Client: What surface of the target does the binder cover?

Consultant: A mostly helical face of a PRD domain-containing protein from Propionispira, where hydrophobic patches lie among histidines and charged side chains. Every structure and binding outcome here is a computer prediction, not a measurement.

Client: The target sequence is MKTKVLQQILRDASLDAEGNVLLKKTLDDIEEILIDTRNCIPDERYLAVGHHMAEVIKRAQRGEVLAKIDQDTEDQIEGSYKEKSRNILTSLKSLGDTTTSSSEIILLAIHLQCASNGF

The starting minibinder, 71 residues long, is MKEEAKELVKELYKAPKNIKLFIKAYDRLLKIAFGDSEEAKELRKEIEEQYKKSGTIFDFFGIVVLKVLNQ

Modelled complex:
């Protein structure tokens, strides 16, 4: 558990109470996925994906939908990471259906794939 | 080239709020990943807009990292 890094993200993101609960939950899920792929997650990677997840939650609370990600970028993402991303984002469906848009799935999948490959 | 890009990514993750370091390293990383393409110009604009809105780069910066990984 990255307790100090998590507290930094919570302070910086300024989410409401519901958002903080969802952020903690999704980061625990992400950490489990990354350990399962044989990578120890460095603090800086946890910080990066944590800030991303905070923005996912904020967009969902606002009903904001991101522009479509280009096909060339999507084609570089292995299907297994897109599935893992979708599963994580589905846990946020209490915030509405925008959390599982294709752009949200792709952006989180990029974090998972990069981290699993040592970035 | 790939090793230089990896080190730049690590430095950017360590200093997510240092905008001057971010701009400098980010421009270099974009050149490594995309050259001087129109794709690089568009991505730079999107990331700058994200930073202005939220104070973070981490929504779209991963696209640059992914390109580096796949070179």
């Amino acid at each position: 558990m990255k307790t100090k890094v998590l507290q930094q993200i919570l302070r910086d993101a300024s989410l409401d109470a519901e958002g903080n609960v969802l952020l903690k939950k999704t980061l625990d899920d992400i950490e489990e996925i990354l350990i399962d792929t044989r990578n120890c997650i460095p603090d800086e990677r946890y910080l990066a994906v944590g800030h991303h997840m905070a923005e996912v939650i904020k967009r969902a609370q606002r009903g904001e939908v991101l522009a479509k990600i280009d096909q060339d970028t999507e084609d570089q993402i292995e299907g297994s990471y897109k599935e893992k991303s979708r599963n994580i984002l589905t846990s946020l469906k209490s915030l509405g259906d925008t959390t599982t848009s294709s752009s949200e799935i792709i952006l989180l999948a990029i974090h998972l794939q990069c981290a699993s490959n040592g970035f | 080239m790939k090793e230089e890009a990896k080190e730049l990514v690590k430095e950017l993750y360590k200093a997510p709020k240092n905008i001057k370091l971010f701009i400098k390293a980010y421009d270099r990383l974009l050149k490594i990943a995309f050259g001087d393409s129109e794709e690089a110009k568009e991505l730079r604009k999107e990331i700058e807009e994200q930073y202005k809105k939220s104070g973070t780069i981490f929504d779209f910066f991963g696209i640059v990292v992914l390109k580096v990984l796949n070179q």

Each swap is in the binder and is judged against the parent, the best design so far. Binder Leu69, in helix 4, rests on target Cys114 and Phe119. Is p.Leu69Ile likely to strengthen binding?

Consultant: Yes, likely, and it becomes the parent. Isoleucine meets the same two residues, so contacts alone don't explain the gain; its shape may suit this hydrophobic patch better.

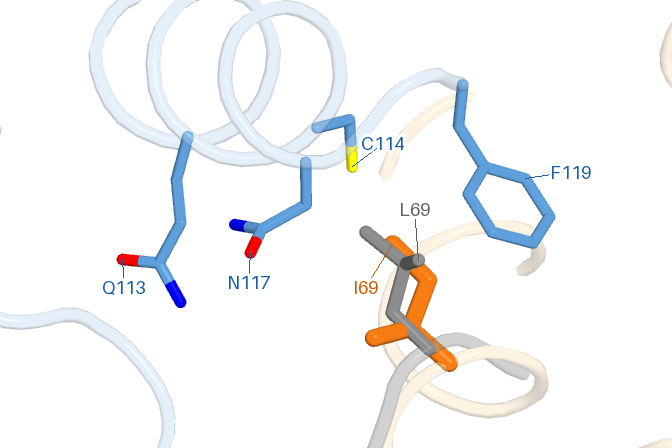
The p.Leu69Ile swap beside target Cys114 and Phe119, with the old side chain gray, the new one orange and target residues blue. The close-ups each come from a single predicted structure, whose polar contacts are dashed; a bond that most other predictions lack is treated as absent in the text.

Client: Glu39, in helix 3, sits near the like-charged target Asp70. Loop residue Asp59 bonds to target His52 and Arg59, close to Glu55. With p.Glu39Leu and p.Asp59Glu, is binding up, down or flat?

Consultant: Predicted far down. Leu39 makes no lasting contact, while Glu59 keeps both bonds and presses against target His52 and Glu55. The longer acid may crowd that site, though either swap could be responsible.

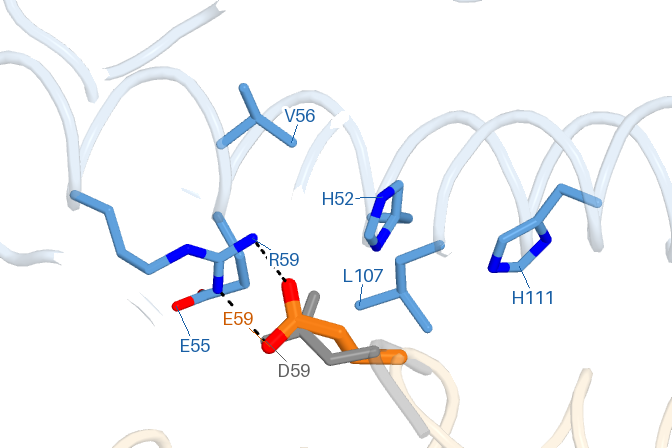
The p.Asp59Glu swap with target His52, Glu55 and Arg59.

Client: Loop residue Pro16 has no stable target contact, and Glu39 still faces target Asp70. True or false: p.Pro16Tyr with p.Glu39Lys would favor binding.

Consultant: True, strongly so in the prediction, and both carry forward. Tyr16 lies against target Leu47 and His51 and hydrogen-bonds to Asp12. Lys39 replaces repulsion with a salt bridge to target Asp70. Both plausibly help, but their shares are unknown.

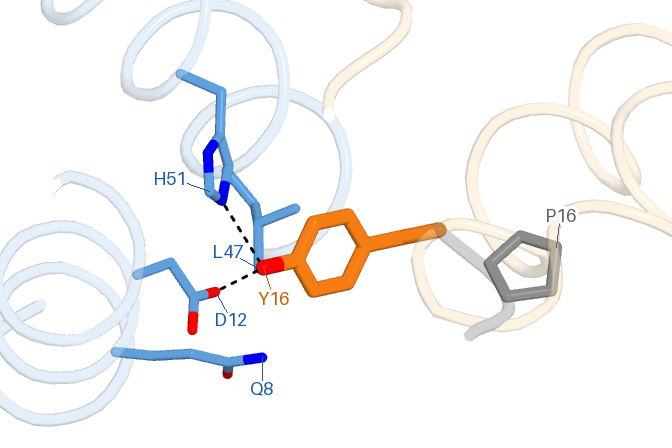
The p.Pro16Tyr swap with target Asp12, Leu47 and His51.

Client: Ser54, in helix 3, grazes target Glu55. Does p.Ser54Tyr leave binding unchanged?

Consultant: No, predicted binding falls. The ring only brushes target Glu55 and Glu64, so it seems to add bulk without finding a snug site.

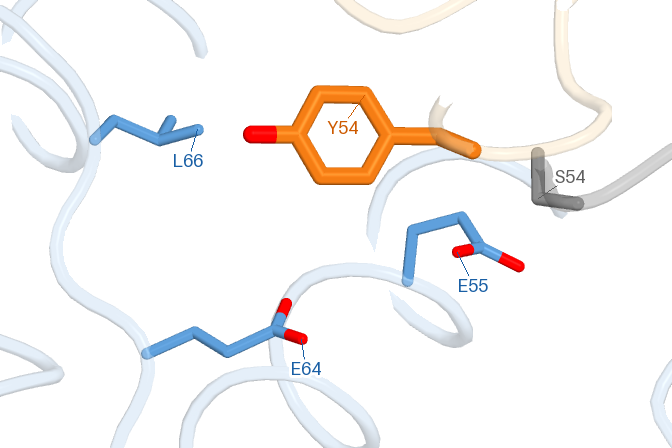
The p.Ser54Tyr swap near target Glu55 and Glu64.

Client: Loop residue Phe58 lies on target Ala48 and His51, its backbone bonded to His111. Ile63, in helix 4, contacts target Thr73 and Leu107. Is p.Phe58Lys with p.Ile63Phe better, worse or the same?

Consultant: Much worse, as modelled. Lys58 pairs with target Glu55 but gives up Ala48 and the backbone bond, while Phe63 trades target Leu107 for Ile110. Either loss could outweigh the new salt bridge.

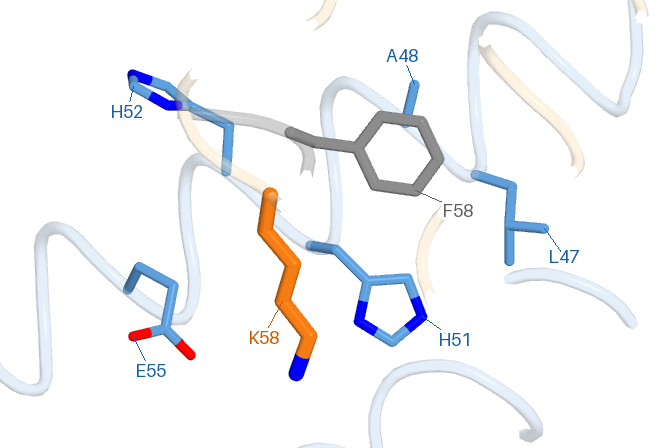
The p.Phe58Lys swap with target Ala48, His51 and Glu55.

Client: Tyr13, in helix 1, spans target Glu44, Arg45, Ala48 and Phe119. After p.Tyr13Gln, does the binder attach better?

Consultant: No, it is expected to attach less well. Glutamine reaches only target Glu44 and Arg45, suggesting that the ring's broad surface matters.

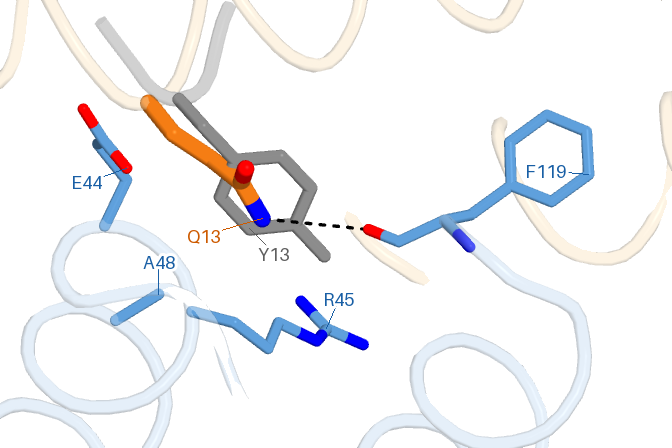
The p.Tyr13Gln swap with target Glu44, Arg45, Ala48 and Phe119.

Client: Ser54 skims target Glu55, and loop residue Thr56 leans on it. Are p.Ser54Gly and p.Thr56Ala together likely to strengthen binding?

Consultant: No, they probably weaken it greatly. Ala56 still meets target Glu55, Gly54 has no lasting contact, and binder Lys53 loses its salt bridge to target Glu64. Removing two hydroxyls and adding a flexible glycine may loosen this turn.

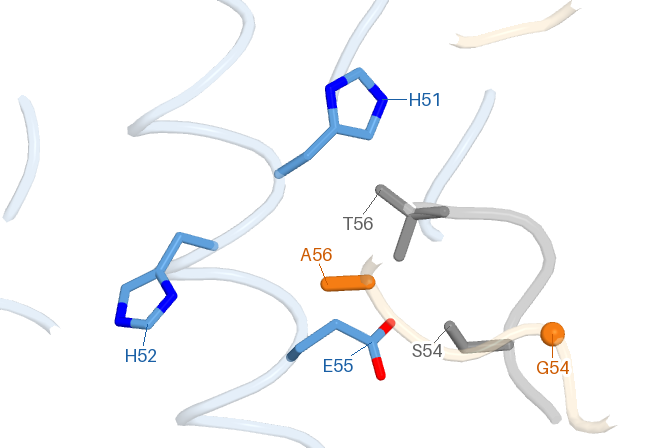
The p.Ser54Gly and p.Thr56Ala swaps near target His51, His52 and Glu55.

Client: Ile63 sits against target Thr73 and Leu107. Up, down or flat for p.Ile63Leu alone?

Consultant: Sharply down in the prediction. Like phenylalanine earlier, leucine keeps target Thr73 but exchanges Leu107 for Ile110. The site appears to select isoleucine's shape, beyond mere hydrophobicity.

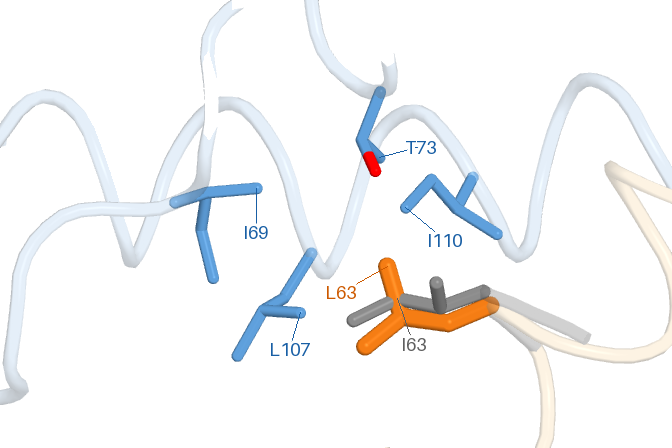
The p.Ile63Leu swap with target Thr73, Leu107 and Ile110.

Client: Ala25, in helix 2, makes no regular target contact. Phe58 covers target Ala48 and His51, with its backbone bond to His111. True or false: p.Ala25Tyr with p.Phe58Glu would favor binding.

Consultant: True, by prediction, and this becomes the parent. Glu58 retains those contacts, adds target His52 and hydrogen-bonds to His51. A carboxylate plausibly suits these histidines better than lysine did. Tyr25 has no regular target contact but could act through the fold, so neither swap gets sole credit.

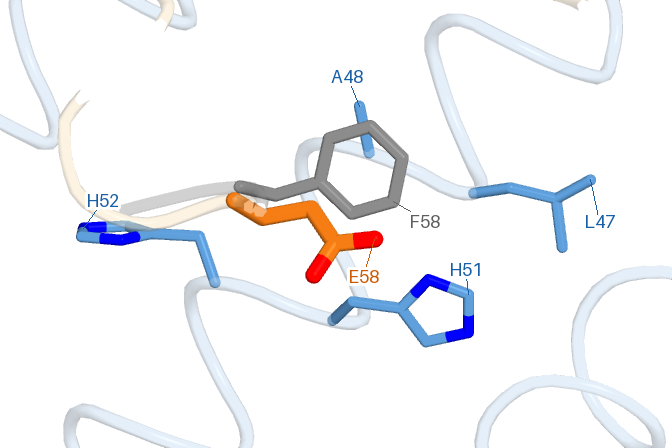
The p.Phe58Glu swap with target Ala48, His51 and His52.

Client: Val65, in helix 4, touches target Cys114. Does p.Val65Ile leave binding unchanged?

Consultant: No, computed binding drops. Isoleucine still meets target Cys114, but binder Met1 and Lys10 lose target Phe119. The extra carbon may nudge helix 1 aside.

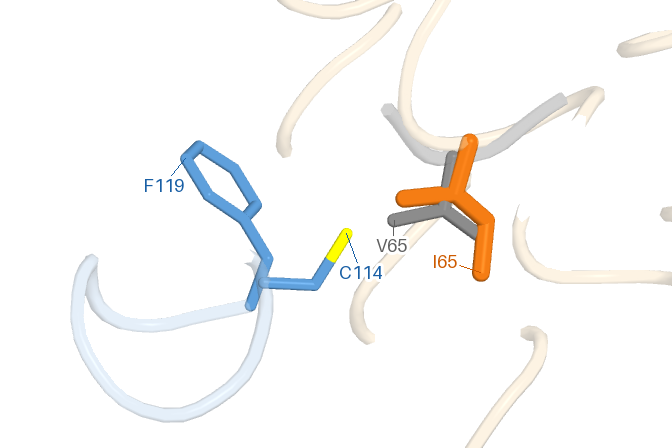
The p.Val65Ile swap with target Cys114 and Phe119.

Client: In helix 1, Glu11 has no lasting target contact, and Tyr13 now lies on target Glu44, Arg45 and Ala48. Is p.Glu11Lys with p.Tyr13Phe better, worse or the same?

Consultant: Predicted to be far worse. Phe13 keeps those partners and adds target Phe119, while Lys11 finds none. Binder Lys10 and Lys14 lose their contacts. The missing hydroxyl or the reversed charge could be the cause.

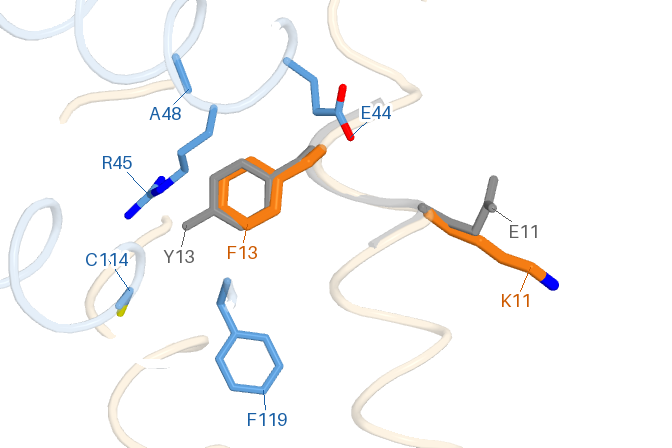
The p.Tyr13Phe and p.Glu11Lys swaps, with target Glu44, Arg45, Ala48 and Phe119.

Client: Gly62, in helix 4, lightly touches target Ile110 and Cys114. Does the binder attach better after p.Gly62Ser?

Consultant: No, far less well in the model. Serine presses on target Ile110 and His111, while binder Glu58 loses target Ala48. Even a small side chain probably props the surfaces apart here.

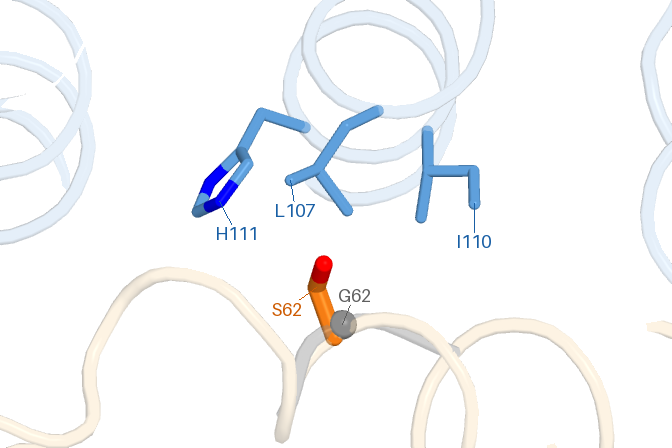
The p.Gly62Ser swap with target Ile110 and His111.

Client: Val9, in helix 1, contacts target Phe119, and Gly62 skims target Ile110 and Cys114. Is p.Val9Ile with p.Gly62Ser likely to strengthen binding?

Consultant: No, it probably weakens it severely. Ile9 keeps target Phe119, and Ser62 again pushes against Ile110 and His111. The serine could account for the drop, leaving the effect of Ile9 unclear.

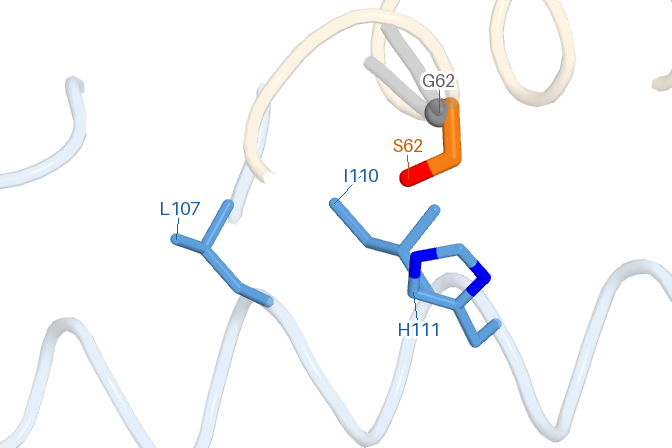
The p.Gly62Ser swap with target Leu107, Ile110 and His111.

Client: Binder Lys52, in helix 3, has no stable target contact, and Gly62 is as before. Up, down or flat for p.Lys52Glu with p.Gly62Ser?

Consultant: Far down, by prediction. Glu52 finds no partner, the binder shifts on the target, and Ser62 hydrogen-bonds to target Arg45. That bond may reflect displacement rather than a better fit.

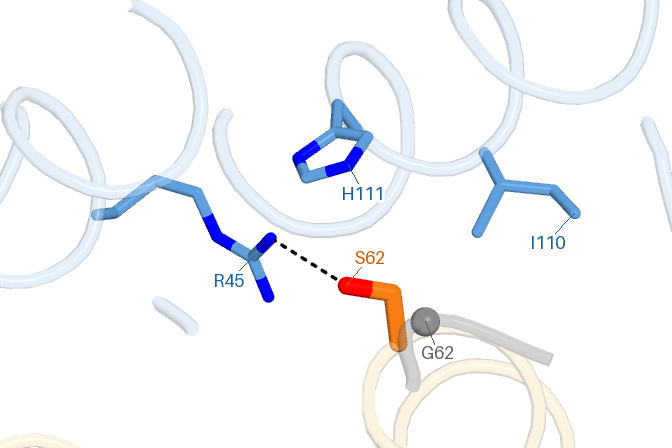
The p.Gly62Ser swap with target Arg45, Ile110 and His111.

Client: Tyr13 rests on target Glu44, Arg45 and Ala48, while binder Glu48, in helix 3, lacks a regular contact. True or false: p.Tyr13Phe with p.Glu48Ile would favor binding.

Consultant: False; it is predicted to disfavor binding heavily. Phe13 holds the same partners and Ile48 gains none, but binder Met1 and Lys10 leave target Phe119. Suspicion grows around the lost hydroxyl, although it makes no steady hydrogen bond to the target in the parent.

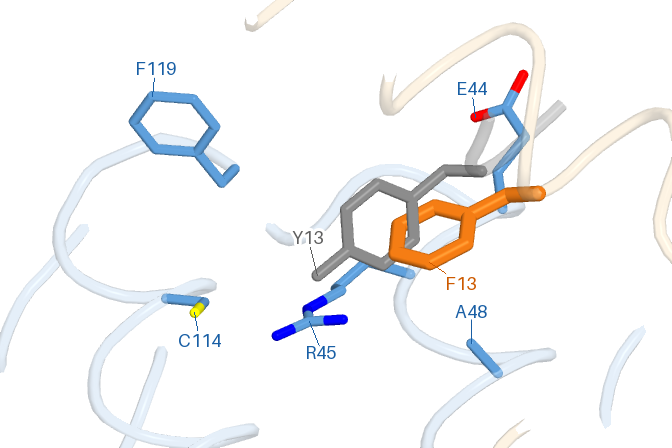
The p.Tyr13Phe swap with target Glu44, Arg45 and Ala48.

Client: With Tyr13 on those three residues and Val65 on target Cys114, does p.Tyr13Phe plus p.Val65Ile leave binding unchanged?

Consultant: No, modelled binding falls steeply, although both positions keep their partners. Since p.Val65Ile alone gives a milder decline, phenylalanine probably adds to the harm, for reasons its own contacts don't reveal.

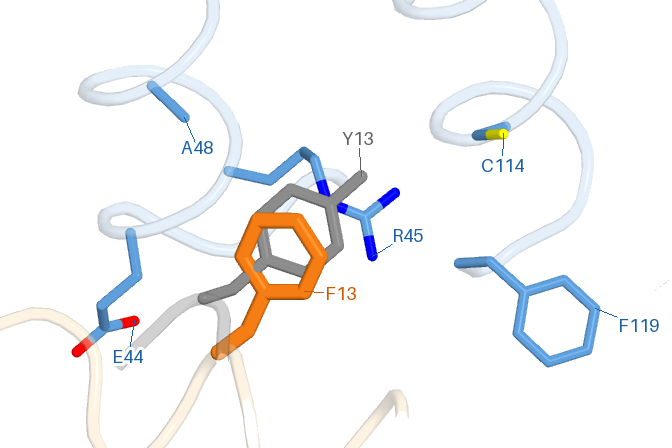
The p.Tyr13Phe swap with target Glu44, Arg45, Ala48 and Phe119.

Client: Which design is best overall?

Consultant: The one carrying p.Pro16Tyr, p.Ala25Tyr, p.Glu39Lys, p.Phe58Glu and p.Leu69Ile. Its interface is confidently modelled, and it is predicted to bind far better than the start.

Its sequence is MKEEAKELVKELYKAYKNIKLFIKYYDRLLKIAFGDSEKAKELRKEIEEQYKKSGTIEDFFGIVVLKVINQ

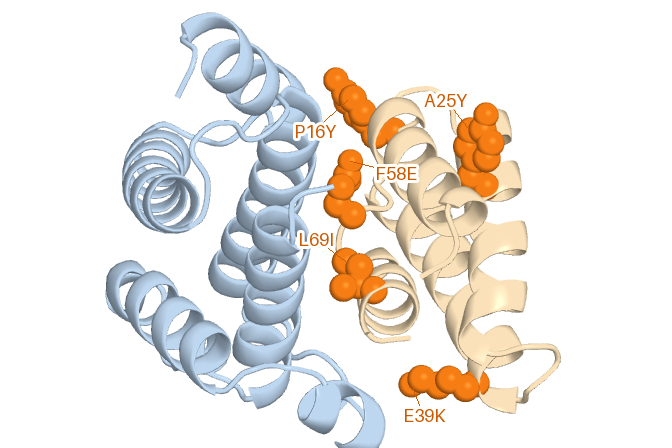
The final complex, with the target pale blue, the binder pale orange and side chains that differ from the start as orange spheres.

Client: So what does this target want from a binder?

Consultant: The predictions favor a closely fitted helix 4: Gly62 leaving room by target Ile110, Ile63 on Thr73 and Leu107, and Val65 and Ile69 on Cys114. They also favor Tyr13 across target Glu44, Arg45 and Ala48.

With less certainty, since these come from paired swaps, they favor binder Tyr16 on target Leu47 and His51, a positive Lys39 opposite target Asp70, and binder acids Glu58 and Asp59 by target His51, His52 and Arg59.

In the binder, they argue against serine at 62, leucine at 63, extra bulk at 54 or 65, trimming 54 and 56 together, and replacing Tyr13 with glutamine or, probably, phenylalanine.